Nanobody variants against a Thalassolituus phage tail assembly chaperone

A histidine near the start of a helix, just past an acidic loop, marks the site examined here on the phage tail assembly chaperone from Thalassolituus. The binder was a 118-residue nanobody, and the target sequence may represent one domain of the protein. All structures were predicted, and every verdict on binding came from their computed interfaces, not from measurement.

Target: MNALCKNPKYNANGSIDVDVNHPIHGWIPFTASPTDTESHGLLIYQAAVSGAYGDVAPYIKSQEEIMSEVLAERDRRVYSIDQVAMNPIRWGALTDEEKAAMSEARDSLLAIEQQAGFPENIIWPDMPVNI

Starting nanobody: QVQLVESGGGLVQAGGSLRLSCAASRSISSFLFIGWYRQAPGKQRELVADIFFRGITGYADSVKGRFTIARDNAKNTAYLQMNSLKPEDTAVYYCNAVYPGADGEELWGQGTQVTVSS

Folding the sequences together gives this model.
């Protein structure tokens, strides 16, 4: 008798992907979560963690995923700078030195892809204190 | 011990309706699959309808548009509404469920006879 599930693999968020063996439809992909509100989902997760379907393969981020996460964080930081720069009261309250630091941080963020360690090993620029 | 008990079978004229019930002795929301098979004399048991995880339903081509499967988690019961019955629907109908685990525990009810007369 074939196992109910096979090929368990962790996802980035800690859930486990498996293939479920339906007697008519064959192997169907299913994602089991430790926080699943449905009892069968939680039961599959627990069985997978216990080794019932073999060792659960670890999650390994692709280079594309790592790059996407770095670019998203870059965008978040640029957005934070731009929220200050777009507000005349906040921008006007900065010293010339602070404005220069904001501009330099922004330039460094926009050039993030040119770092030798991109995307795996990023040196993030210091963010100005008031952000 | 988990048990499945069918009810609602009987004799009905062609064109009539029946509703089968399958009562489970434990939470029906814990089943991965629950559904209905049927077996006519001299034939292999065949899938009629099922409900998968996330409420996905499936139907045999011969019953599409006529039968509807549903479940009521509060009552731990699955239902098969059979409309526009035909003599070829005559069979013993079995409730079937798969409970999650390493090998998947398969459960069968005792069966209920459905006879459709001309």
């Amino acid at each position: 008798m074939n196992a109910l599930c096979k090929n368990p693999k962790y996802n980035a968020n800690g859930s486990i992907d498996v293939d479920v063996n339906h007697p008519i439809h064959g192997w169907i992909p299913f994602t089991a979560s430790p926080t699943d509100t449905e009892s069968h989902g939680l039961l599959i997760y627990q069985a997978a963690v216990s080794g019932a379907y073999g060792d659960v393969a670890p999650y390994i981020k692709s280079q594309e995923e790592i790059m996407s996460e770095v670019l998203a964080e870059r965008d978040r930081r640029v957005y934070s700078i731009d929220q200050v720069a777009m507000n005349p009261i906040r921008w006007g309250a900065l010293t010339d030195e602070e404005k220069a630091a904001m501009s330099e941080a922004r330039d460094s963020l926009l050039a993030i892809e040119q770092q030798a360690g991109f995307p795996e090993n990023i040196i993030w620029p210091d963010m100005p204190v008031n952000i | 011990q988990v048990q499945l008990v069918e009810s609602g079978g009987g004799l009905v004229q062609a064109g009539g309706s029946l509703r089968l019930s399958c009562a489970a002795s434990r939470s029906i929301s814990s089943f991965l699959f629950i559904g209905w098979y049927r077996q006519a004399p001299g034939k292999q048991r065949e899938l009629v309808a099922d409900i998968f995880f996330r409420g996905i339903t499936g139907y045999a081509d011969s019953v599409k548009g006529r039968f509807t499967i549903a479940r009521d988690n509060a009552k731990n019961t699955a239902y098969l509404q059979m409309n526009s019955l035909k003599p070829e629907d005559t069979a013993v109908y079995y409730c079937n469920a798969v409970y999650p685990g390493a090998d998947g525990e398969e459960l069968w009810g005792q069966g209920t006879q459905v006879t459709v007369s001309s």

Numbering runs sequentially along each chain, without an antibody scheme. Each variant was compared with the incumbent, the best design up to that point.

Variant 1. The nanobody's Phe33 in CDR1 and Arg54 in CDR2 were both changed to Asn. Neither had known contacts, because the starting design could not be placed reliably on the target. Predicted binding was reduced. The variant's position was also uncertain, so no contacts explained the loss.

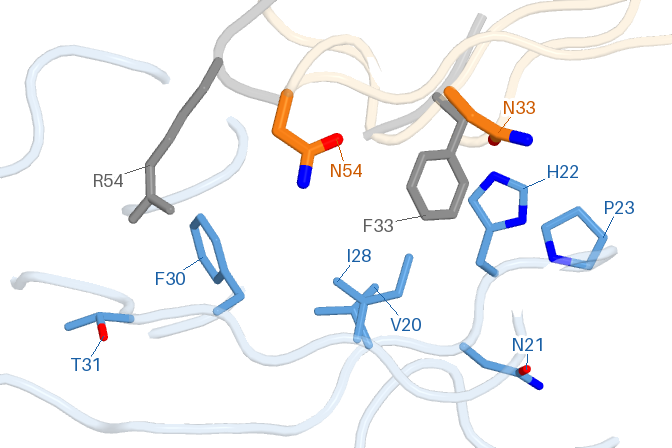
Phe33 to Asn and Arg54 to Asn near target residues including Val20, His22 and Ile28, with old side chains in gray, new ones in orange and the target's in blue. Only one of the repeated predictions is pictured each time, with dashes for its possible hydrogen bonds; the text follows the consensus of the predictions, so the two can differ.

Variant 2. Phe33 to Leu was tried alone, again with no known contacts to lose. Predicted binding was essentially unchanged, and the starting design remained the incumbent. Exchanging an aromatic ring for a branched hydrocarbon did not settle the binding mode.

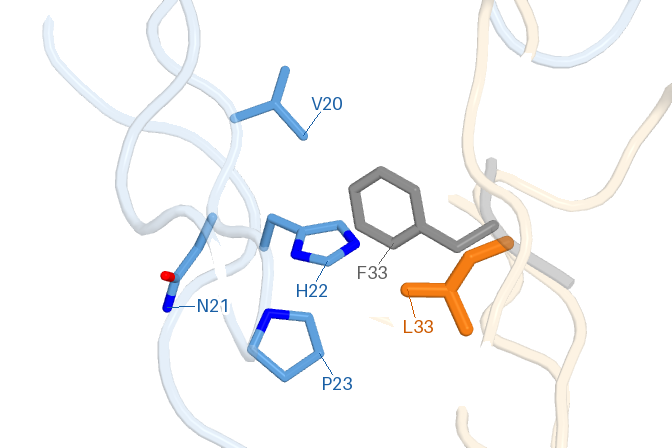
Phe33 to Leu beside target Val20, Asn21, His22 and Pro23.

Variant 3. Ser29 to Asp in CDR1 was paired with Gly55 to Asp in CDR2, both at positions without established contacts. The pair was computed to be favorable and was carried forward. A credible complex emerged, in which Asp29 lay against the target's Glu38 despite their like charges and hydrogen-bonded to the backbone of Ser39. Its own backbone bonded to the target's His40. Asp55 made no consistent contact, which suggested, without proving, that position 29 mattered more.

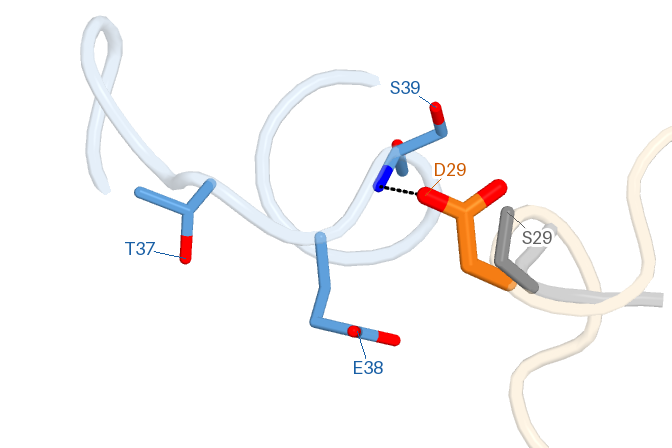
Ser29 to Asp beside target Thr37, Glu38 and Ser39.

Variant 4. Asp29 to Asn and Phe31 to Leu were made together in CDR1. Asp29 had engaged the target from Glu38 to His40, while Phe31 had only grazed His40. These substitutions were predicted to diminish binding. The model no longer placed the nanobody with confidence. An amide may have been a poorer partner for the Ser39 backbone, but the loss of the Phe31 ring could equally have been responsible.

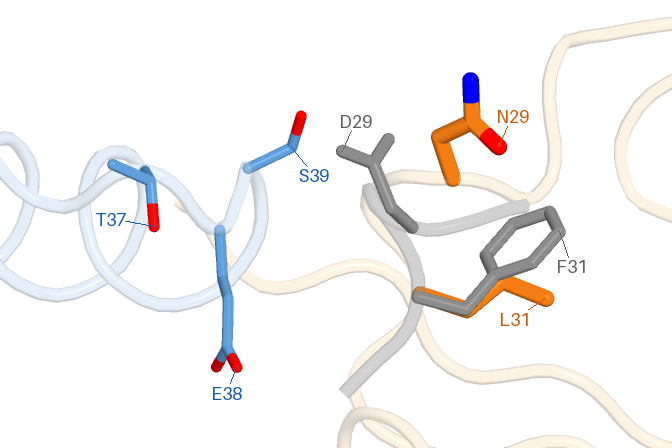
Asp29 to Asn and Phe31 to Leu, with target Thr37, Glu38 and Ser39.

Variant 5. Phe52 to Ile replaced a CDR2 ring that had rested on the target's His22, His25 and Ile28. Predicted binding was improved, making this the incumbent. Ile52 retained only the His22 contact, while the backbone of the nanobody's Phe31 gained a hydrogen bond to the target's His40. The smaller hydrophobic side chain may have let CDR1 seat better.

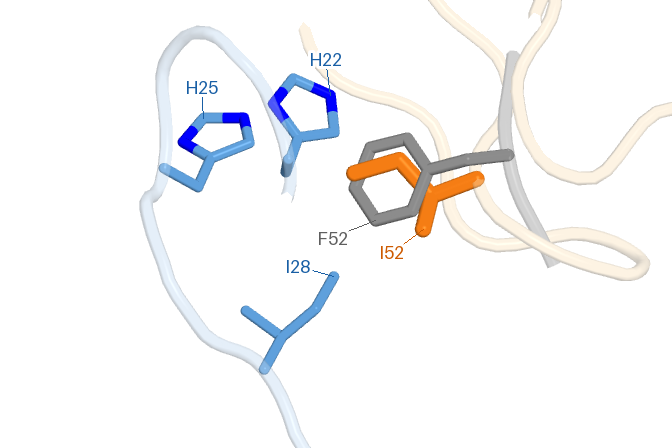
Phe52 to Ile beside target His22, His25 and Ile28.

Variant 6. Leu32 to Ala was combined with Phe33 to Leu in CDR1. Leu32 had packed against the target's Leu4, Val20, His40 and Ile44, and Phe33 against Val20 through Pro23 and Ile28. The combination was computed to be strongly unfavorable. No dependable complex remained. Shortening Leu32 probably left a hydrophobic patch uncovered. Leu33 had been neutral earlier, though in a design too poorly placed to clear it of blame here.

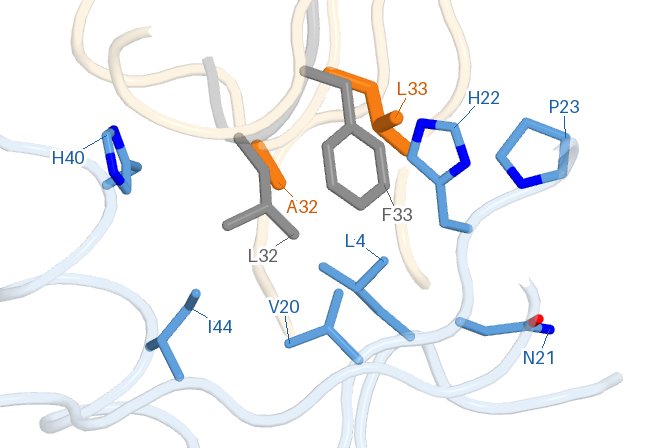
Leu32 to Ala and Phe33 to Leu, with target residues including Leu4, Val20, His22, His40 and Ile44.

Variant 7. Ser30 to Asn in CDR1 accompanied Ala102 to Thr in CDR3. Ser30 had brushed the target's Ser39, His40 and Leu43, and Ala102 had formed a backbone hydrogen bond with the target's Leu4. Predicted binding was reduced, and the arrangement became uncertain. Either larger side chain might have crowded a close approach between the chains.

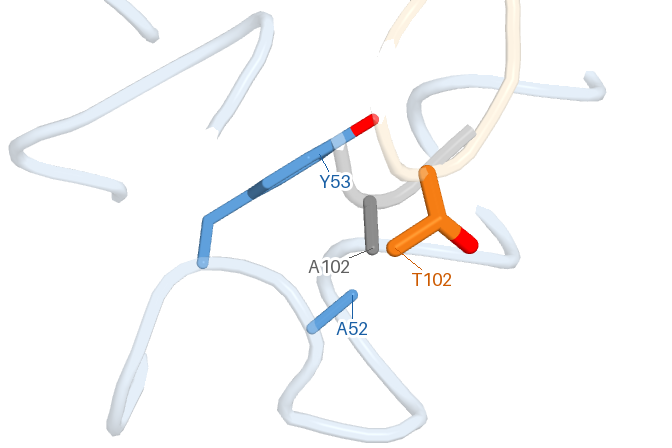
Ala102 to Thr, with target Ala52 and Tyr53.

Variant 8. Asp29 to Ala was made with Pro100 to Asp in CDR3. The Asp29 side chain had hydrogen-bonded to the target's Ser39, and Pro100 had sat against the helical residues His40, Leu43 and Ile44. This pair was predicted to diminish binding sharply. The variant could not be positioned reliably. Alanine offers no side-chain hydrogen bond, and aspartate brings charge to a largely nonpolar helix face, so both were plausible causes.

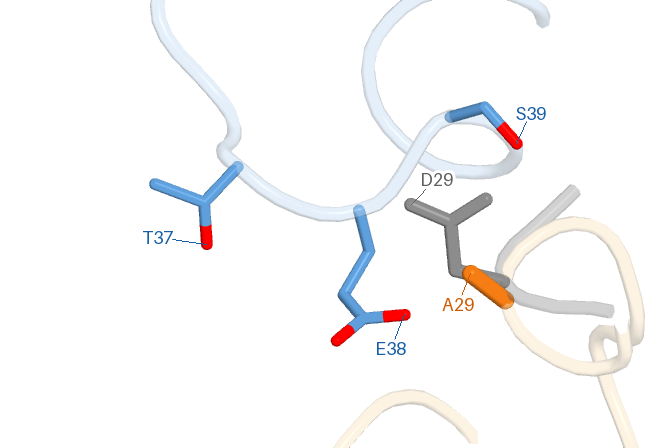
Asp29 to Ala beside target Thr37, Glu38 and Ser39.

Variant 9. Phe33 to Ile and Ile52 to Gly altered two nanobody residues that had both touched the target's His22, with Phe33 also covering its neighbors. Predicted binding was greatly reduced. No convincing complex was found. Glycine may have removed useful packing and loosened CDR2, although the effect of Ile33 could not be separated out.

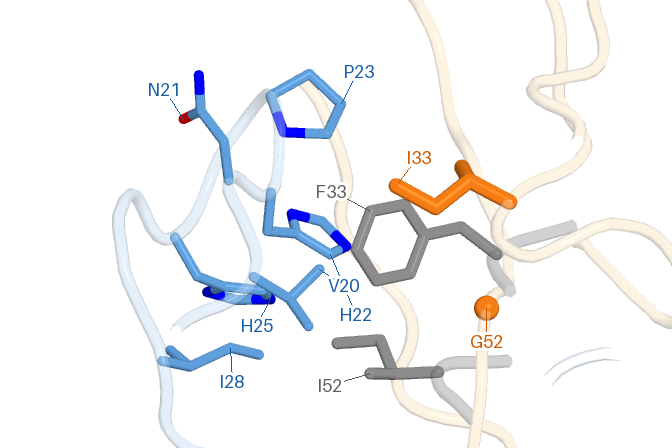
Phe33 to Ile and Ile52 to Gly, with target Val20 through Pro23, His25 and Ile28.

Variant 10. Asp103 to Asn neutralized a CDR3 residue that had skimmed the target's Asn2, Ala3 and Leu4. Predicted binding was about the same, so Asp103 stayed. Asn103 made similarly faint contact with Met1, Asn2 and Leu4, suggesting that charge mattered little at this edge.

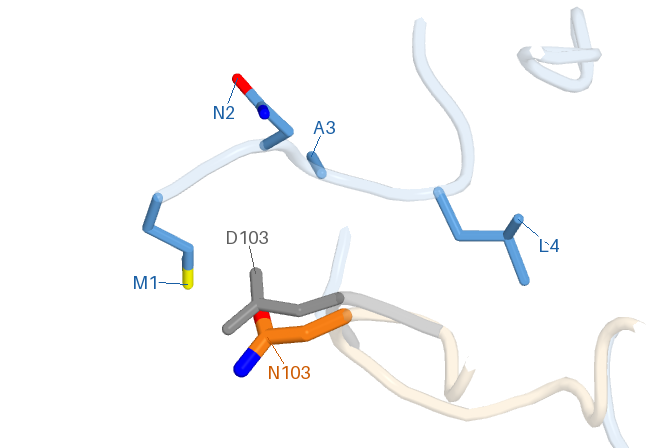
Asp103 to Asn beside target Met1, Asn2, Ala3 and Leu4.

Variant 11. Asp50 to Pro replaced a CDR2 side chain that had hydrogen-bonded to the target's His22. The substitution was computed to be highly unfavorable. The nanobody lost its defined placement. Proline could not supply that bond, and its constrained backbone may also have distorted the strand leading into the loop.

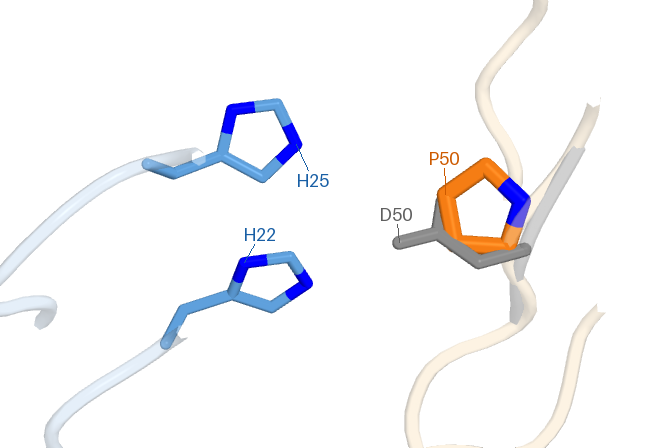
Asp50 to Pro, laid onto the earlier design's pose, with target His22 and His25.

Variant 12. Phe33 to Ser was joined by Glu106 to Met in CDR3. Phe33 had spread across the target's Val20 through Pro23 and Ile28, whereas Glu106 had no lasting contact. The pair was predicted to boost binding, and both were kept. Ser33 hydrogen-bonded to the target's His22, and Met106 packed against Pro23 and Ile24. Elsewhere, the nanobody's Asp50 now bonded to His25, Ile52 reached His25 and Phe53 met His40, while Leu32 left Leu4 and Ile44, and Leu47 left Ile24. A small hydroxyl at the histidine and a flexible nonpolar chain over the loop both seemed suitable, but neither was tested alone.

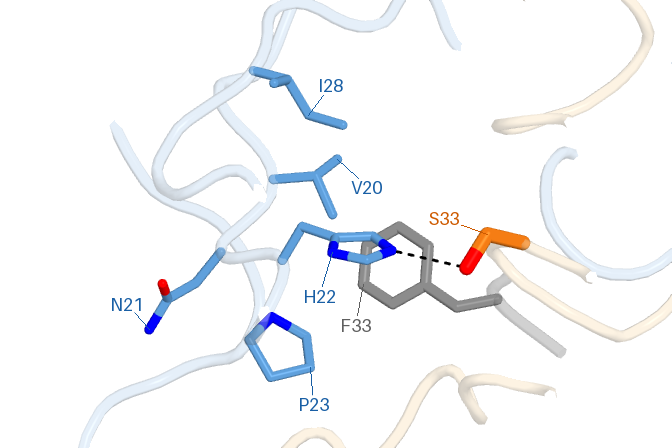
Phe33 to Ser, with target Val20 through Pro23 and Ile28.

Variant 13. Val98 to Leu and Gly101 to Ala enlarged two CDR3 residues. Val98 had packed against the target's His22 and Pro23, and Gly101 had lightly touched Leu4. Predicted binding was reduced. Leu98 kept the same partners, and Ala101 grazed Leu4 and Tyr53. The nanobody's Tyr99 and Pro100 gained packing on the target helix, but Ser33 lost its packing on His22 and Met106 lost Ile24. The added bulk may have tipped the nanobody away from the His22 loop.

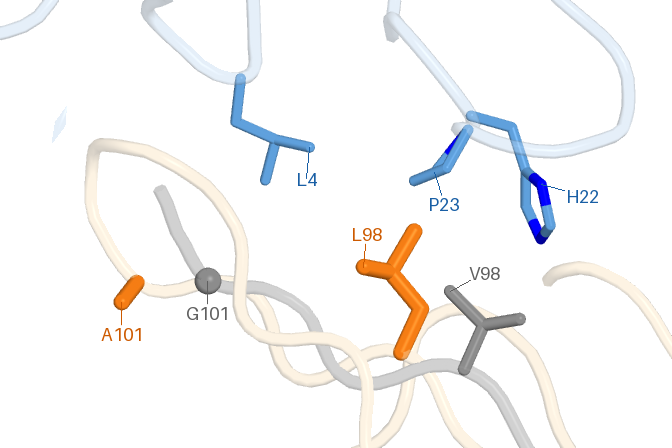
Val98 to Leu and Gly101 to Ala, with target Leu4, His22 and Pro23.

Variant 14. Asp50 to Glu and Arg54 to Ile were combined in CDR2. Asp50 had bonded to the target's His25, and Arg54 had lain against Glu38. The result was computed to be unfavorable. Both contacts survived, with Glu50 also packing on His25. The nanobody's Ser30 gained a backbone bond to Ser39, while Ser33 lost packing on His22. These shifts explained little, though removing a positive charge beside the acidic loop was a plausible cost.

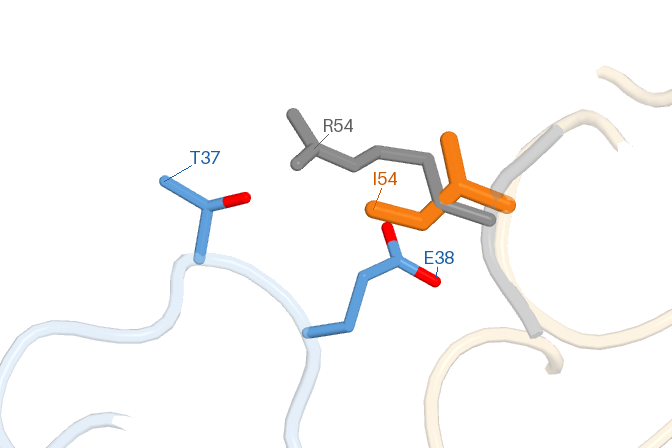
Arg54 to Ile beside target Thr37 and Glu38.

Variant 15. Phe31 to Ser was paired with Arg54 to Tyr. The Phe31 backbone had bonded to the target's His40, and Arg54 had contacted Glu38. Predicted binding was steeply reduced, with no trustworthy complex remaining. The ring may have supported the shape of CDR1, and tyrosine lacked arginine's attraction to the acidic loop. Either loss could have contributed.

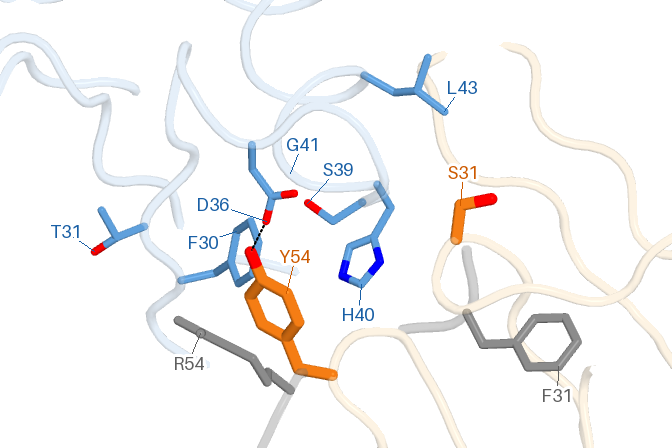
Phe31 to Ser and Arg54 to Tyr, with target residues including Phe30, Asp36, Ser39 and His40.

Variant 16. Asp29 to Thr was made with Tyr99 to Asp in CDR3. Asp29 had bonded to the target's Ser39 and His40 while sitting close to the like charge of Glu38, and Tyr99 had no persistent contact. Predicted binding was improved, and both substitutions were retained. Thr29 preserved the hydrogen bonds without the charge conflict, while Asp99 had no steady partner. The nanobody's Leu32 regained Leu4 and Ile52 reached Ile28, although Ser33 lost packing on His22 and Asn73 lost a bond to Glu38. Relief of repulsion was a likely contributor, but neutrality alone seemed insufficient, given the earlier Asn29 and Ala29 variants.

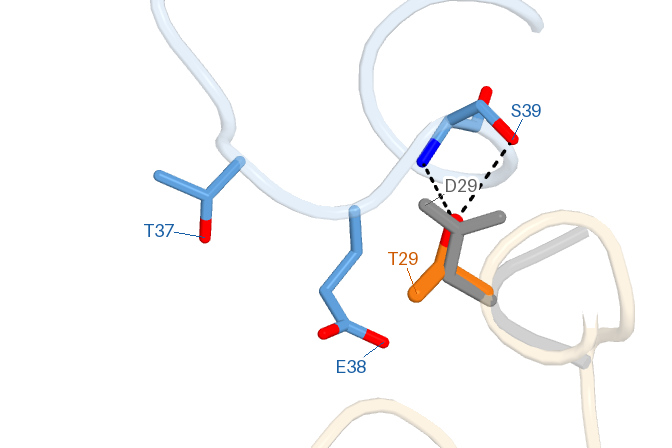
Asp29 to Thr beside target Thr37, Glu38 and Ser39.

This last variant was the best overall, carrying Thr29, Ser33, Ile52, Asp55, Asp99 and Met106. Its predicted binding was far better than the start's, though its interface was modelled with only moderate confidence.

Final nanobody: QVQLVESGGGLVQAGGSLRLSCAASRSITSFLSIGWYRQAPGKQRELVADIIFRDITGYADSVKGRFTIARDNAKNTAYLQMNSLKPEDTAVYYCNAVDPGADGEMLWGQGTQVTVSS

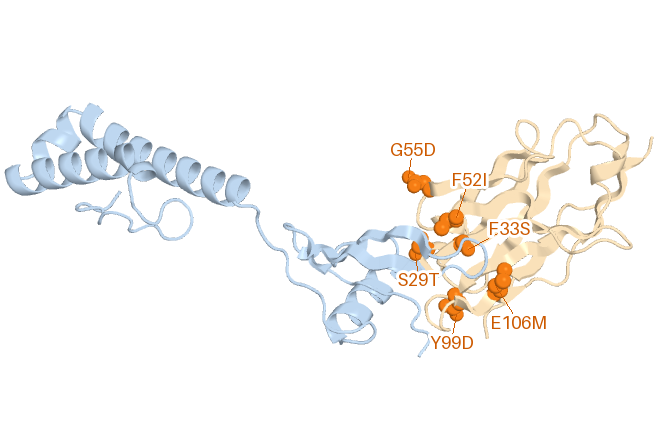
The final complex, with the target in pale blue, the nanobody in pale orange and side chains that differ from the start as orange spheres.

The predictions favored a CDR1 whose backbone, at positions 29 to 31, hydrogen-bonded to the target's Ser39 and His40, with a short hydrogen-bonding side chain such as Thr at 29. They also favored positive charge facing the acidic loop: in the final model, the nanobody's Arg54 formed salt bridges with Asp36 and Glu38, and framework Arg71 formed one with Glu38. The target's His22 and His25 were met by the short polar Ser33 and Asp50.

Nonpolar nanobody residues carried the rest. Leu32 covered the target's Leu4 and Val20, Ile52 covered His25 and Ile28, and Phe53 lay against Val20, Ile28, Phe30 and His40. Val98 and Met106 packed on the loop around Pro23, and Pro100 on His40 and Leu43.

The predictions argued most directly against proline at 50. With less certainty, because the substitutions came in pairs, they also disfavored shrinking Phe31, Leu32 or Ile52, removing the charge of Arg54, placing an acid at 100, and enlarging positions 30, 98, 101 or 102.